The target was a Roadblock/LAMTOR2 domain-containing protein from Mycobacteriaceae.

Target sequence: MSVSWRETASDDCQADFDALLDECIGIAANNLVRNWGLDPTAIAVDARGGKSVVMAEDSHGLSSREELVNSLRSSASAIRSFAIVSRVSDDSADTLIEIHLEHRDIAIQMVFPYEIPDSATFDLGTPRSAVADHRLFTREYR

Starting antibody Fv, numbered sequentially along each chain: VH: QVQLVQSGAEVKKPGASVKVSCKAFGYTSNKGIMHWVRQAPGQGLEWVGWIFFNSDITNYAQKFQGRVTMTRDTSISTAYMELSRLRSDDTAVYYCARAINYGTGFDIWGQGTMVTVSS VL: DIQMTQSPSSVSASVGDRVTIACRASESIGIALNWYQQRPGKAPQLLIYAADRLESGVPSRFSGSGSGTDFTLTINSLQPEDFATYYCQQQTYSPNTFGGGTKLEIK

Folding the sequences together gives this model.
């Protein structure tokens, strides 16, 4: 069953994930309420607590979550944690927000259903969460 | 193809505030990150901070924390930098700048806005 | 903050000379190091990013090298239009700090 990372991860990891999660939800809300769609977006936290934001590059038809992770690899030694927010779908719902949270200790995938009942409202449903594979902090990544 | 046009020069007294605008034209003018960099007369370049158009997230150099506010109006593709409690050592040219791609440096710069703080 | 130290602070050279400008970071920054050229009264222009990648439209006489803490910009066969001030910038940590600049003057 799911493990609560808020109770078992290190204090630093929990603090990073809480901040990253809040910011990712903000990015999703701001873009989706405005009907801009949601280009995949990463937020990275460096070893000194500084933040950077990377978006998928859409101008060349190469946007993907893999491209975001690839763009972070050049700075991987300086990154302590990151998150990727993107819009996904599955059989149960047409629109979902996926947030991948990653620290060297653990990676977590969260999936939120959402609704936009009007031009000012962004409603998140109950998330599903699971431990995920590391995408950046891997031992075997080529 | 992408162009940044800044507001005109300003003369201010110590203790006042200044708000510099930077309007983006062309591709992705309502998305992405806008950086602000300043240069005092005869001095080097100093990074001030950035704002992310997509979510209003900001990141300021510690030196400016508490005195700088960066905002944006996505409907007119314009970023703003406001610096308060001005002092004479805030006299500088203020630039807005962008990176087209992450990790490629700042390849697009505005023309600069001279802010003079004098008593 | 990461301190970026450029040397020399100024250099006099003749057209055709080879000029090398150094930039040192106070801590390792990997390869996220950019170089800019600034002519008087103009905004900076990007020359090199990621330590050694030449920006589009920049003449091949410009080159960069280095990783970690020590970086160089080299101008082979200096041209009259190269008289300007040059800045390095690290892009690994926030804030993305600049070096103090190197003023290149014609002899």
């Amino acid at each position: 069953m799911s493990v609560s990372w808020r109770e078992t991860a290190s204090d630093d990891c929990q603090a990073d994930f809480d901040a990253l999660l809040d910011e990712c939800i903000g990015i999703a809300a701001n873009n989706l309420v405005r009907n801009w769609g949601l280009d995949p977006t990463a937020i990275a936290v460096d070893a000194r607590g500084g933040k950077s934001v990377v978006m998928a590059e859409d101008s060349h038809g190469l946007s993907s979550r893999e491209e975001l992770v690839n763009s972070l690899r050049s700075s991987a030694s300086a990154i302590r944690s990151f998150a990727i927010v993107s819009r996904v779908s599955d059989d149960s719902a047409d629109t979902l927000i996926e947030i991948h949270l990653e620290h060297r200790d653990i990676a977590i995938q969260m999936v939120f259903p959402y609704e936009i009942p009007d031009s000012a409202t962004f409603d998140l449903g109950t998330p599903r969460s699971a431990v995920a594979d590391h995408r950046l902090f891997t031992r075997e990544y080529r | 193809q992408v162009q940044l046009v800044q507001s005109g020069a300003e003369v201010k007294k110590p203790g006042a505030s200044v708000k510099v605008s930077c309007k983006a034209f062309g591709y992705t003018s309502n998305k992405g990150i806008m950086h602000w960099v300043r240069q005092a007369p005869g001095q080097g370049l100093e990074w001030v901070g950035w704002i992310f158009f997509n979510s209003d997230i900001t990141n300021y150099a510690q030196k400016f924390q508490g005195r700088v506010t960066m905002t944006r109006d996505t409907s007119i593709s314009t970023a703003y930098m406001e610096l308060s409690r001005l002092r004479s050592d805030d006299t500088a040219v203020y630039y807005c700048a962008r990176a087209i791609n992450y990790g490629t440096g700042f390849d697009i710069w505005g023309q600069g806005t001279m802010v003079t703080v004098s008593s | 903050d990461i301190q970026m130290t450029q040397s020399p602070s100024s250099v006099s050279a003749s057209v055709g000379d080879r000029v090398t400008i150094a930039c040192r970071a106070s801590e390792s920054i990997g390869i996220a190091l950019n170089w800019y050229q600034q002519r008087p009264g103009k905004a900076p222009q990007l020359l090199i990013y990621a330590a050694d990648r030449l920006e589009s439209g920049v003449p091949s006489r410009f080159s960069g090298s280095g990783s970690g803490t020590d970086f160089t910009l080299t101008i082979n066969s200096l041209q009259p239009e190269d008289f300007a001030t040059y800045y390095c910038q690290q892009q690994t940590y926030s804030p993305n700090t600049f070096g103090g600049g190197t003023k290149l003057e014609i002899k």

All structures and binding outcomes below were computed by a model, and none was measured experimentally.

## Design 1: CDR-H2 and CDR-L3

VH Ser55Thr + VL Ser94Asp reduced predicted binding relative to the starting design, which remained the reference. VH Ser55 had rested against target Ile27, and the VL Ser94 backbone had hydrogen-bonded to target Asp46. The variant could not be placed reliably, so repulsion between the two aspartates was only a possible explanation.

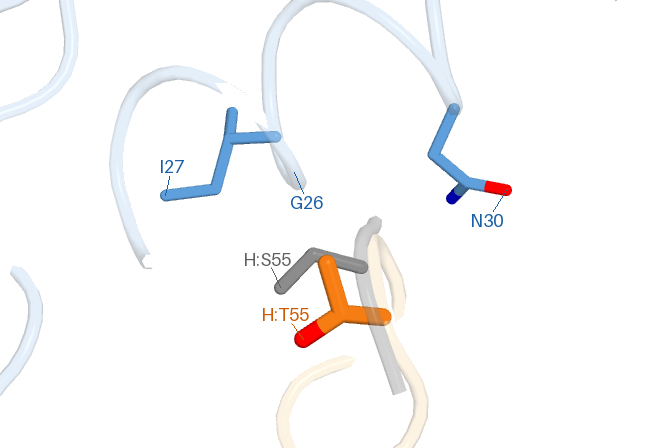
VH Ser55Thr (old side chain gray, new orange) beside target Gly26, Ile27 and Asn30 (blue). Dashes in these pictures mark polar contacts in a single prediction; a bond that most other predictions lack is treated as absent in the text.

## Design 2: CDR-H1 and CDR-H2

VH Gly32Leu + VH Phe52Leu greatly improved predicted binding, and this design became the reference. VH Leu52 gave up target Thr41 but kept the hydrophobic patch of Ile27, Val53 and Met55, while VH position 32 still only grazed Met55. Nearby, VH Asn30, Lys31 and Ile33 gained contacts with target Trp36, Ala56 and Met55, respectively. CDR-H1 may have settled closer, through either mutation or both.

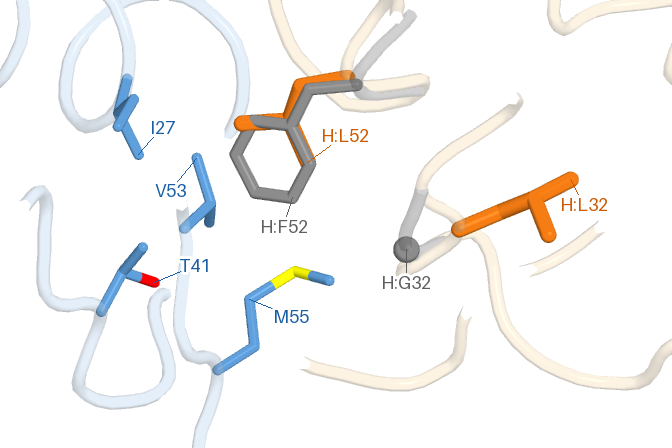
VH Gly32Leu + VH Phe52Leu with target Ile27, Thr41, Val53 and Met55.

## Design 3: CDR-H2 and CDR-H3

With VH Leu52Ile + VH Tyr102Phe, the modelled interaction got weaker. Isoleucine, which branches closer to the backbone, lost target Met55. Phenylalanine preserved the packing against target Ser52 and Val54 but lacked the hydroxyl to hydrogen-bond with Ser75. Either loss could have mattered.

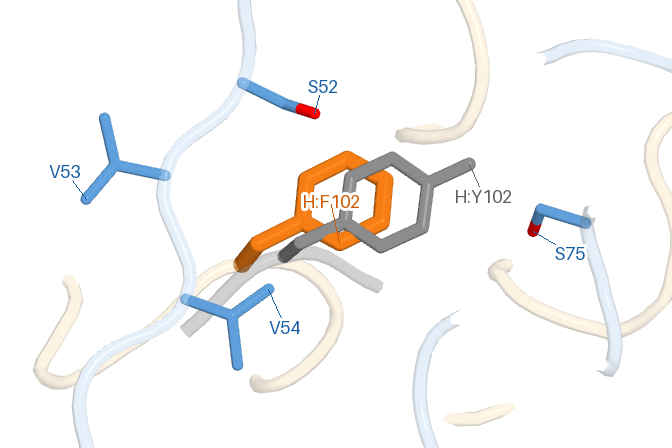
VH Tyr102Phe with target Ser52, Val53, Val54 and Ser75.

## Design 4: CDR-H3 and CDR-L3

Predicted binding was stronger with VH Gly103Leu + VL Gln91Ser, and both mutations were carried forward. Where glycine had made no lasting contact, leucine lay against the helical target residues Ser71 and Ser74, and VH Tyr102 also engaged Ser71. Covering more of this helix plausibly helped. VL position 91 made no stable contact before or after, although an indirect contribution remained possible.

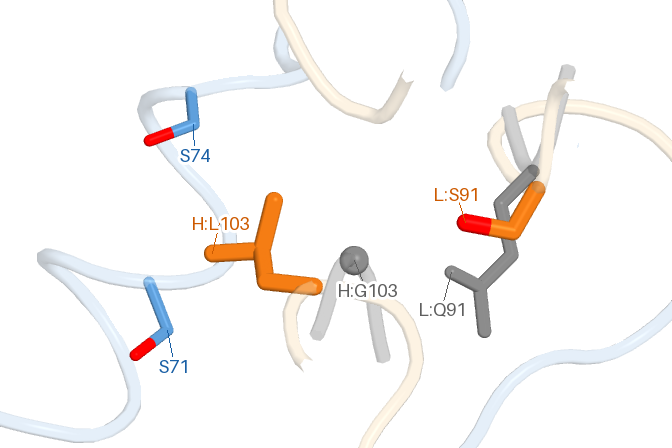
VH Gly103Leu + VL Gln91Ser with target Ser71 and Ser74.

## Design 5: CDR-H1 and CDR-H3

VH Lys31Trp + VH Leu103Gln sharply reduced predicted binding, and no dependable binding mode emerged. VH Lys31 had formed a salt bridge with target Asp39 and hydrogen bonds to the backbone of Ala56 and Glu57. Tryptophan removed that charge, while glutamine made the side chain facing target Ser71 and Ser74 polar.

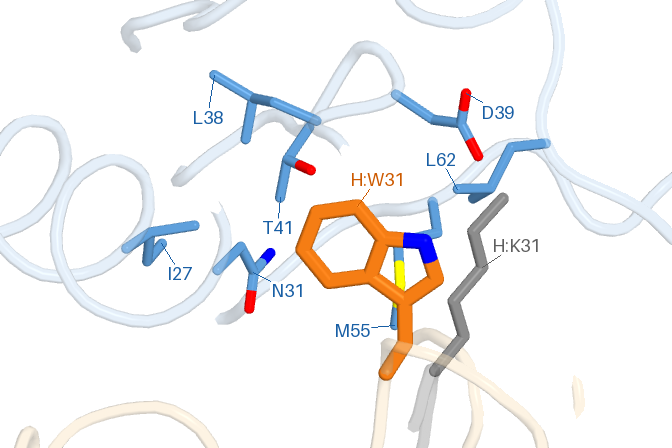
VH Lys31Trp with nearby target residues, including Leu38, Asp39 and Met55.

## Design 6: CDR-L3

The modelled interaction became much weaker with VL Thr92Leu + VL Tyr93Arg. Leucine gained packing against target Ser75, but arginine only brushed Asp46 and Ala78, where the tyrosine had packed. No salt bridge to target Asp46 formed, suggesting that an aromatic ring suited this surface better than a flexible positive charge.

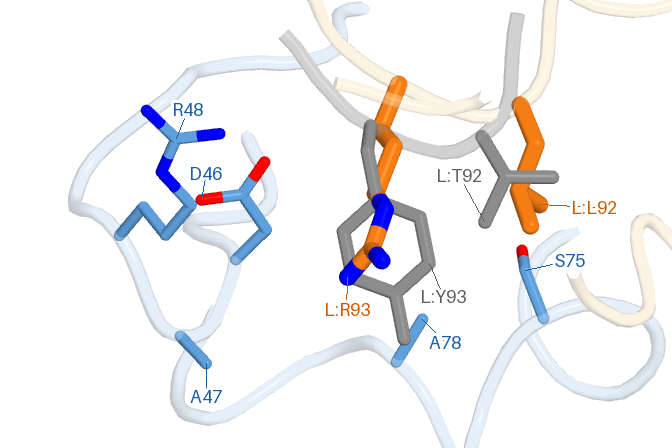
VL Thr92Leu + VL Tyr93Arg with target Asp46, Arg48, Ser75 and Ala78.

## Design 7: CDR-H1 and CDR-L1

VH Lys31Ser + VL Gly30Met left predicted binding far weaker and the antibody's placement uncertain. Serine, like tryptophan earlier, could not supply the salt bridge to target Asp39. Methionine also added bulk where glycine had skimmed target Ser74, so the lost charge was not the only candidate cause.

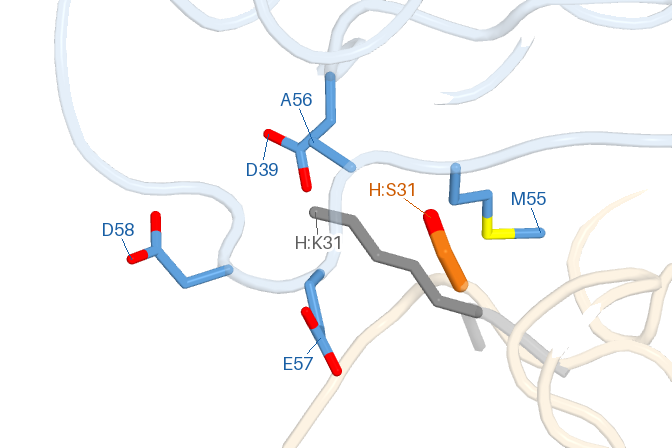
VH Lys31Ser with target Asp39, Met55, Ala56 and Glu57.

## Design 8: CDR-H3 and CDR-L3

After VH Asn101Tyr + VL Ser94Ile, predicted binding was greatly reduced. VH Asn101 had contacted target Val54, and VL Ser94 had sat against target Gly50 with its backbone bonded to Asp46. Larger side chains may have crowded these sites, but the complex was too uncertain to show this.

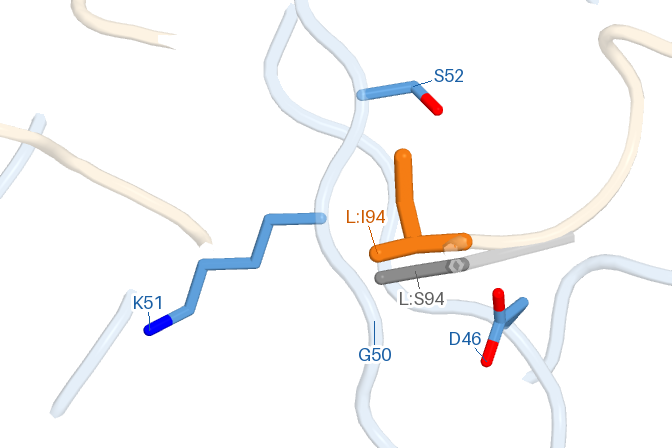
VL Ser94Ile with target Asp46, Gly50, Lys51 and Ser52.

## Design 9: CDR-H1 and CDR-H3

VH Ile33Leu + VH Asn101Arg made the modelled interaction much weaker. Isoleucine had packed against target Val53 and Met55, whereas leucine scarcely reached Val53. Arginine lost the contact with target Val54 and found no stable replacement. Both mutations thus appeared to loosen the hold on this target strand.

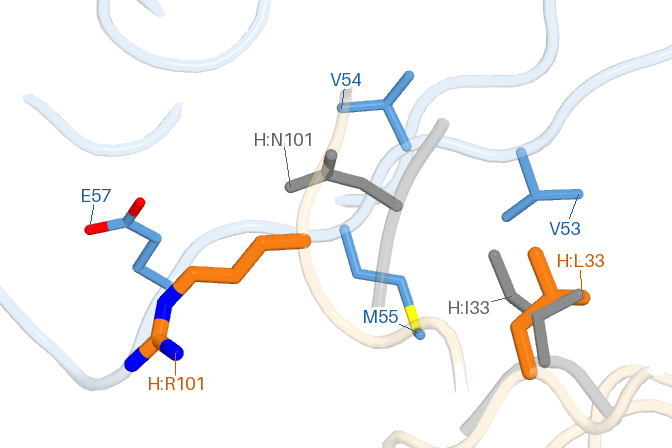
VH Ile33Leu + VH Asn101Arg with target Val53, Val54, Met55 and Glu57.

## Design 10: CDR-H1 and CDR-H3

For VH Ile33Ala + VH Asn101Arg, predicted binding was far weaker than for the reference. Alanine was apparently too short to reach target Val53 and Met55, and arginine exchanged Val54 for a marginal contact with Glu57. Because the arginine was shared with design 9, the cost of changing VH Ile33 could not be isolated.

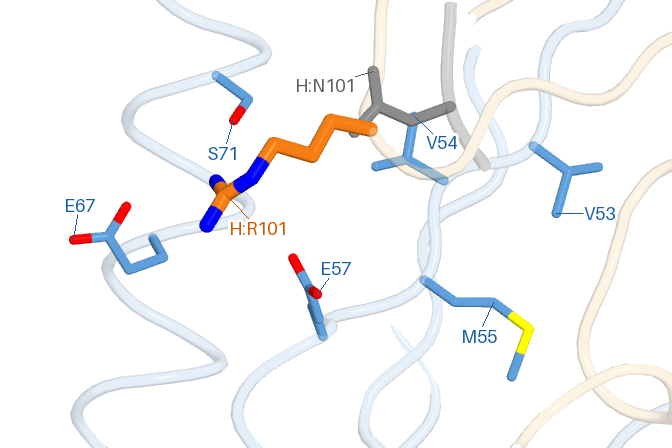
VH Asn101Arg with target residues including Val54, Glu57, Glu67 and Ser71.

## Design 11: CDR-H2 and CDR-H3

VH Trp50Tyr + VH Ile100Tyr markedly reduced predicted binding and gave no well-defined complex. VH Trp50 had packed against target Lys51 and Val53 and hydrogen-bonded to the Lys51 backbone, a geometry that the smaller tyrosine might not reproduce. VH Ile100 had made only glancing contacts, but a ring there may also have been hard to accommodate.

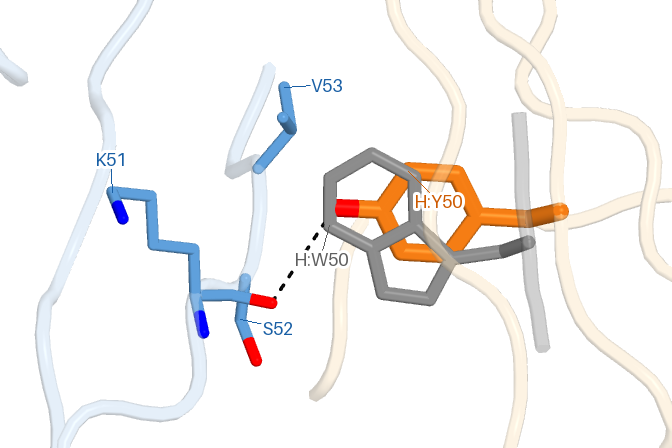
VH Trp50Tyr with target Lys51, Ser52 and Val53.

## Design 12: CDR-H1 and CDR-L1

With VH Leu32Tyr + VL Ile31His, the modelled interaction got stronger, making this the new reference. Like their predecessors, tyrosine only grazed target Met55 and histidine lay against Ser74, so their own contacts did not explain the gain. Elsewhere, VH Asn54 gained a hydrogen bond to target Asn31, and VH Lys31 traded target Met55, Ala56 and Glu57 for a hydrogen bond to the Trp36 backbone.

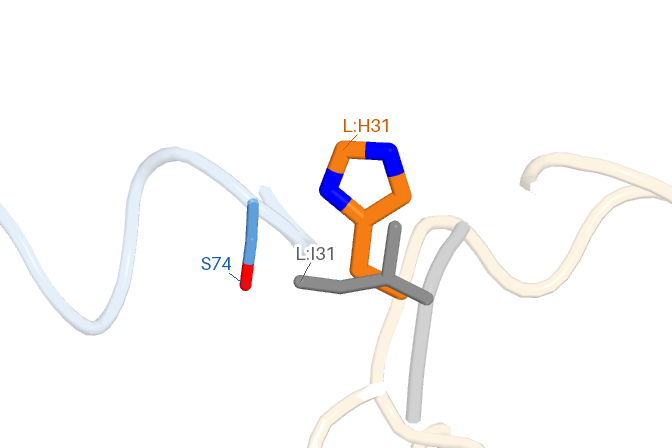
VL Ile31His with target Ser74.

## Design 13: CDR-H2 and CDR-H3

Predicted binding was much weaker with VH Trp50Glu + VH Ile100Asn, and the model could not dock the variant with confidence. The mutations removed the indole covering target Lys51 and Val53 and the isoleucine that now rested against target Glu57. Any attraction between glutamate and target Lys51 seemed insufficient to replace that packing.

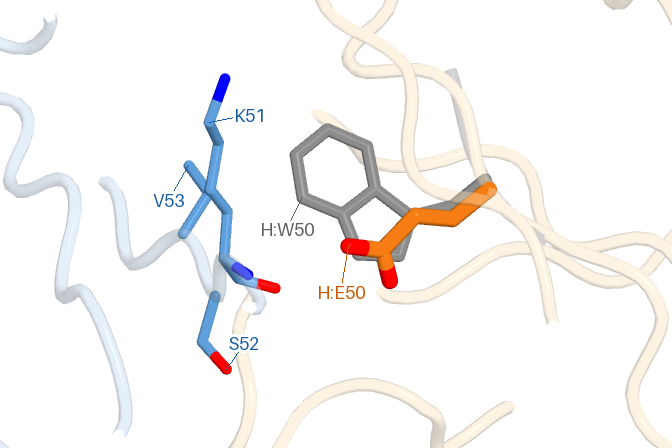
VH Trp50Glu, overlaid on the reference pose, with target Lys51, Ser52 and Val53.

## Design 14: CDR-H1 and CDR-H2

VH Ile33Val + VH Ser55Ile greatly reduced predicted binding. VH Ile55 reached target Gly26 and Asn30 as well as Ile27, but neighbouring VH Asn54 lost packing and a backbone hydrogen bond with target Asn31. The shorter VH Val33 also kept little contact with target Val53. These losses probably outweighed the added helix coverage.

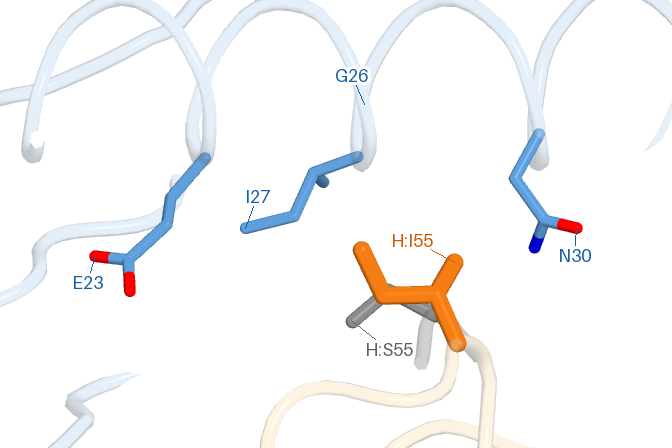
VH Ser55Ile with target Glu23, Gly26, Ile27 and Asn30.

## Design 15: CDR-H3

The modelled interaction was far weaker with VH Ile100Glu + VH Asn101Arg. Arginine formed a salt bridge with target Glu57, but the earlier packing against Glu57 and Val54 disappeared, and VH Leu103 left target Ser71. The new ion pair apparently did not compensate for a poorer loop fit, and the introduced glutamate may have been repelled by target Glu57.

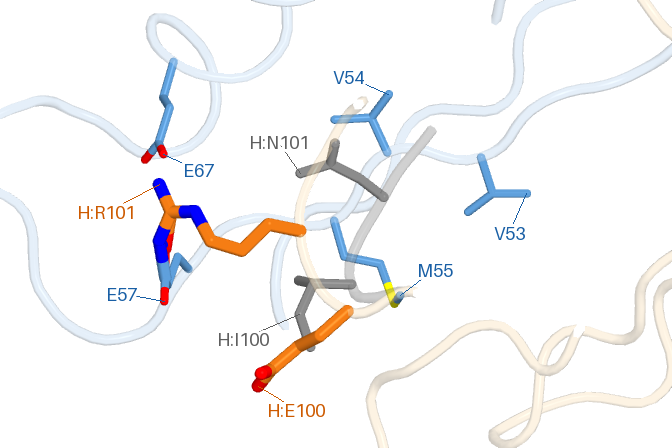
VH Ile100Glu + VH Asn101Arg with target Val54, Met55, Glu57 and Glu67.

## What the predictions favored

Design 12 ranked highest, with far stronger predicted binding than the starting design. It carried VH Gly32Tyr + VH Phe52Leu + VH Gly103Leu + VL Ile31His + VL Gln91Ser.

Final sequence: VH: QVQLVQSGAEVKKPGASVKVSCKAFGYTSNKYIMHWVRQAPGQGLEWVGWILFNSDITNYAQKFQGRVTMTRDTSISTAYMELSRLRSDDTAVYYCARAINYLTGFDIWGQGTMVTVSS VL: DIQMTQSPSSVSASVGDRVTIACRASESIGHALNWYQQRPGKAPQLLIYAADRLESGVPSRFSGSGSGTDFTLTINSLQPEDFATYYCQQSTYSPNTFGGGTKLEIK

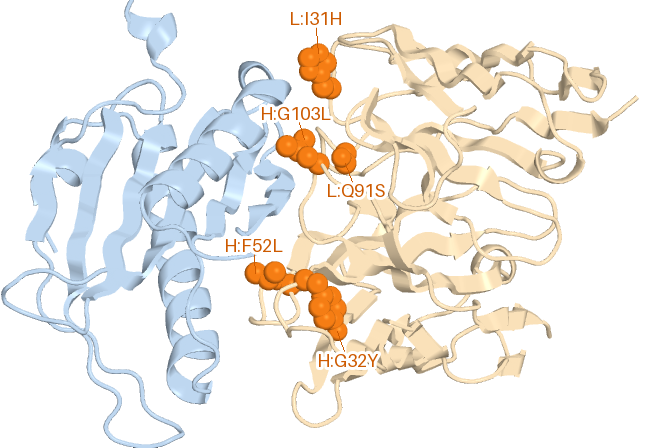
The final complex, with the target pale blue, the antibody pale orange and side chains differing from the start as orange spheres.

Because mutations came in pairs, preferences at single positions remained inferences. The predictions favored close packing along the target strand from Lys51 to Met55, provided by aromatic VH Trp50, aliphatic VH Ile33 and Leu52, and compact VH Asn101. VH Tyr102 linked this strand to target Ser75 through its hydroxyl, while VH Leu103 and VL His31 covered target Ser71 and Ser74. Around this core, the model preferred a positive charge at VH 31 facing target Asp39, an aromatic ring at VL 93 against target Asp46 and Ala78, and small serines at VH 55 and VL 94.

The predictions argued against reshaping VH Ile33, replacing VH Trp50, neutralizing VH Lys31, enlarging VH Asn101 or either serine, and trading established packing for a charged side chain.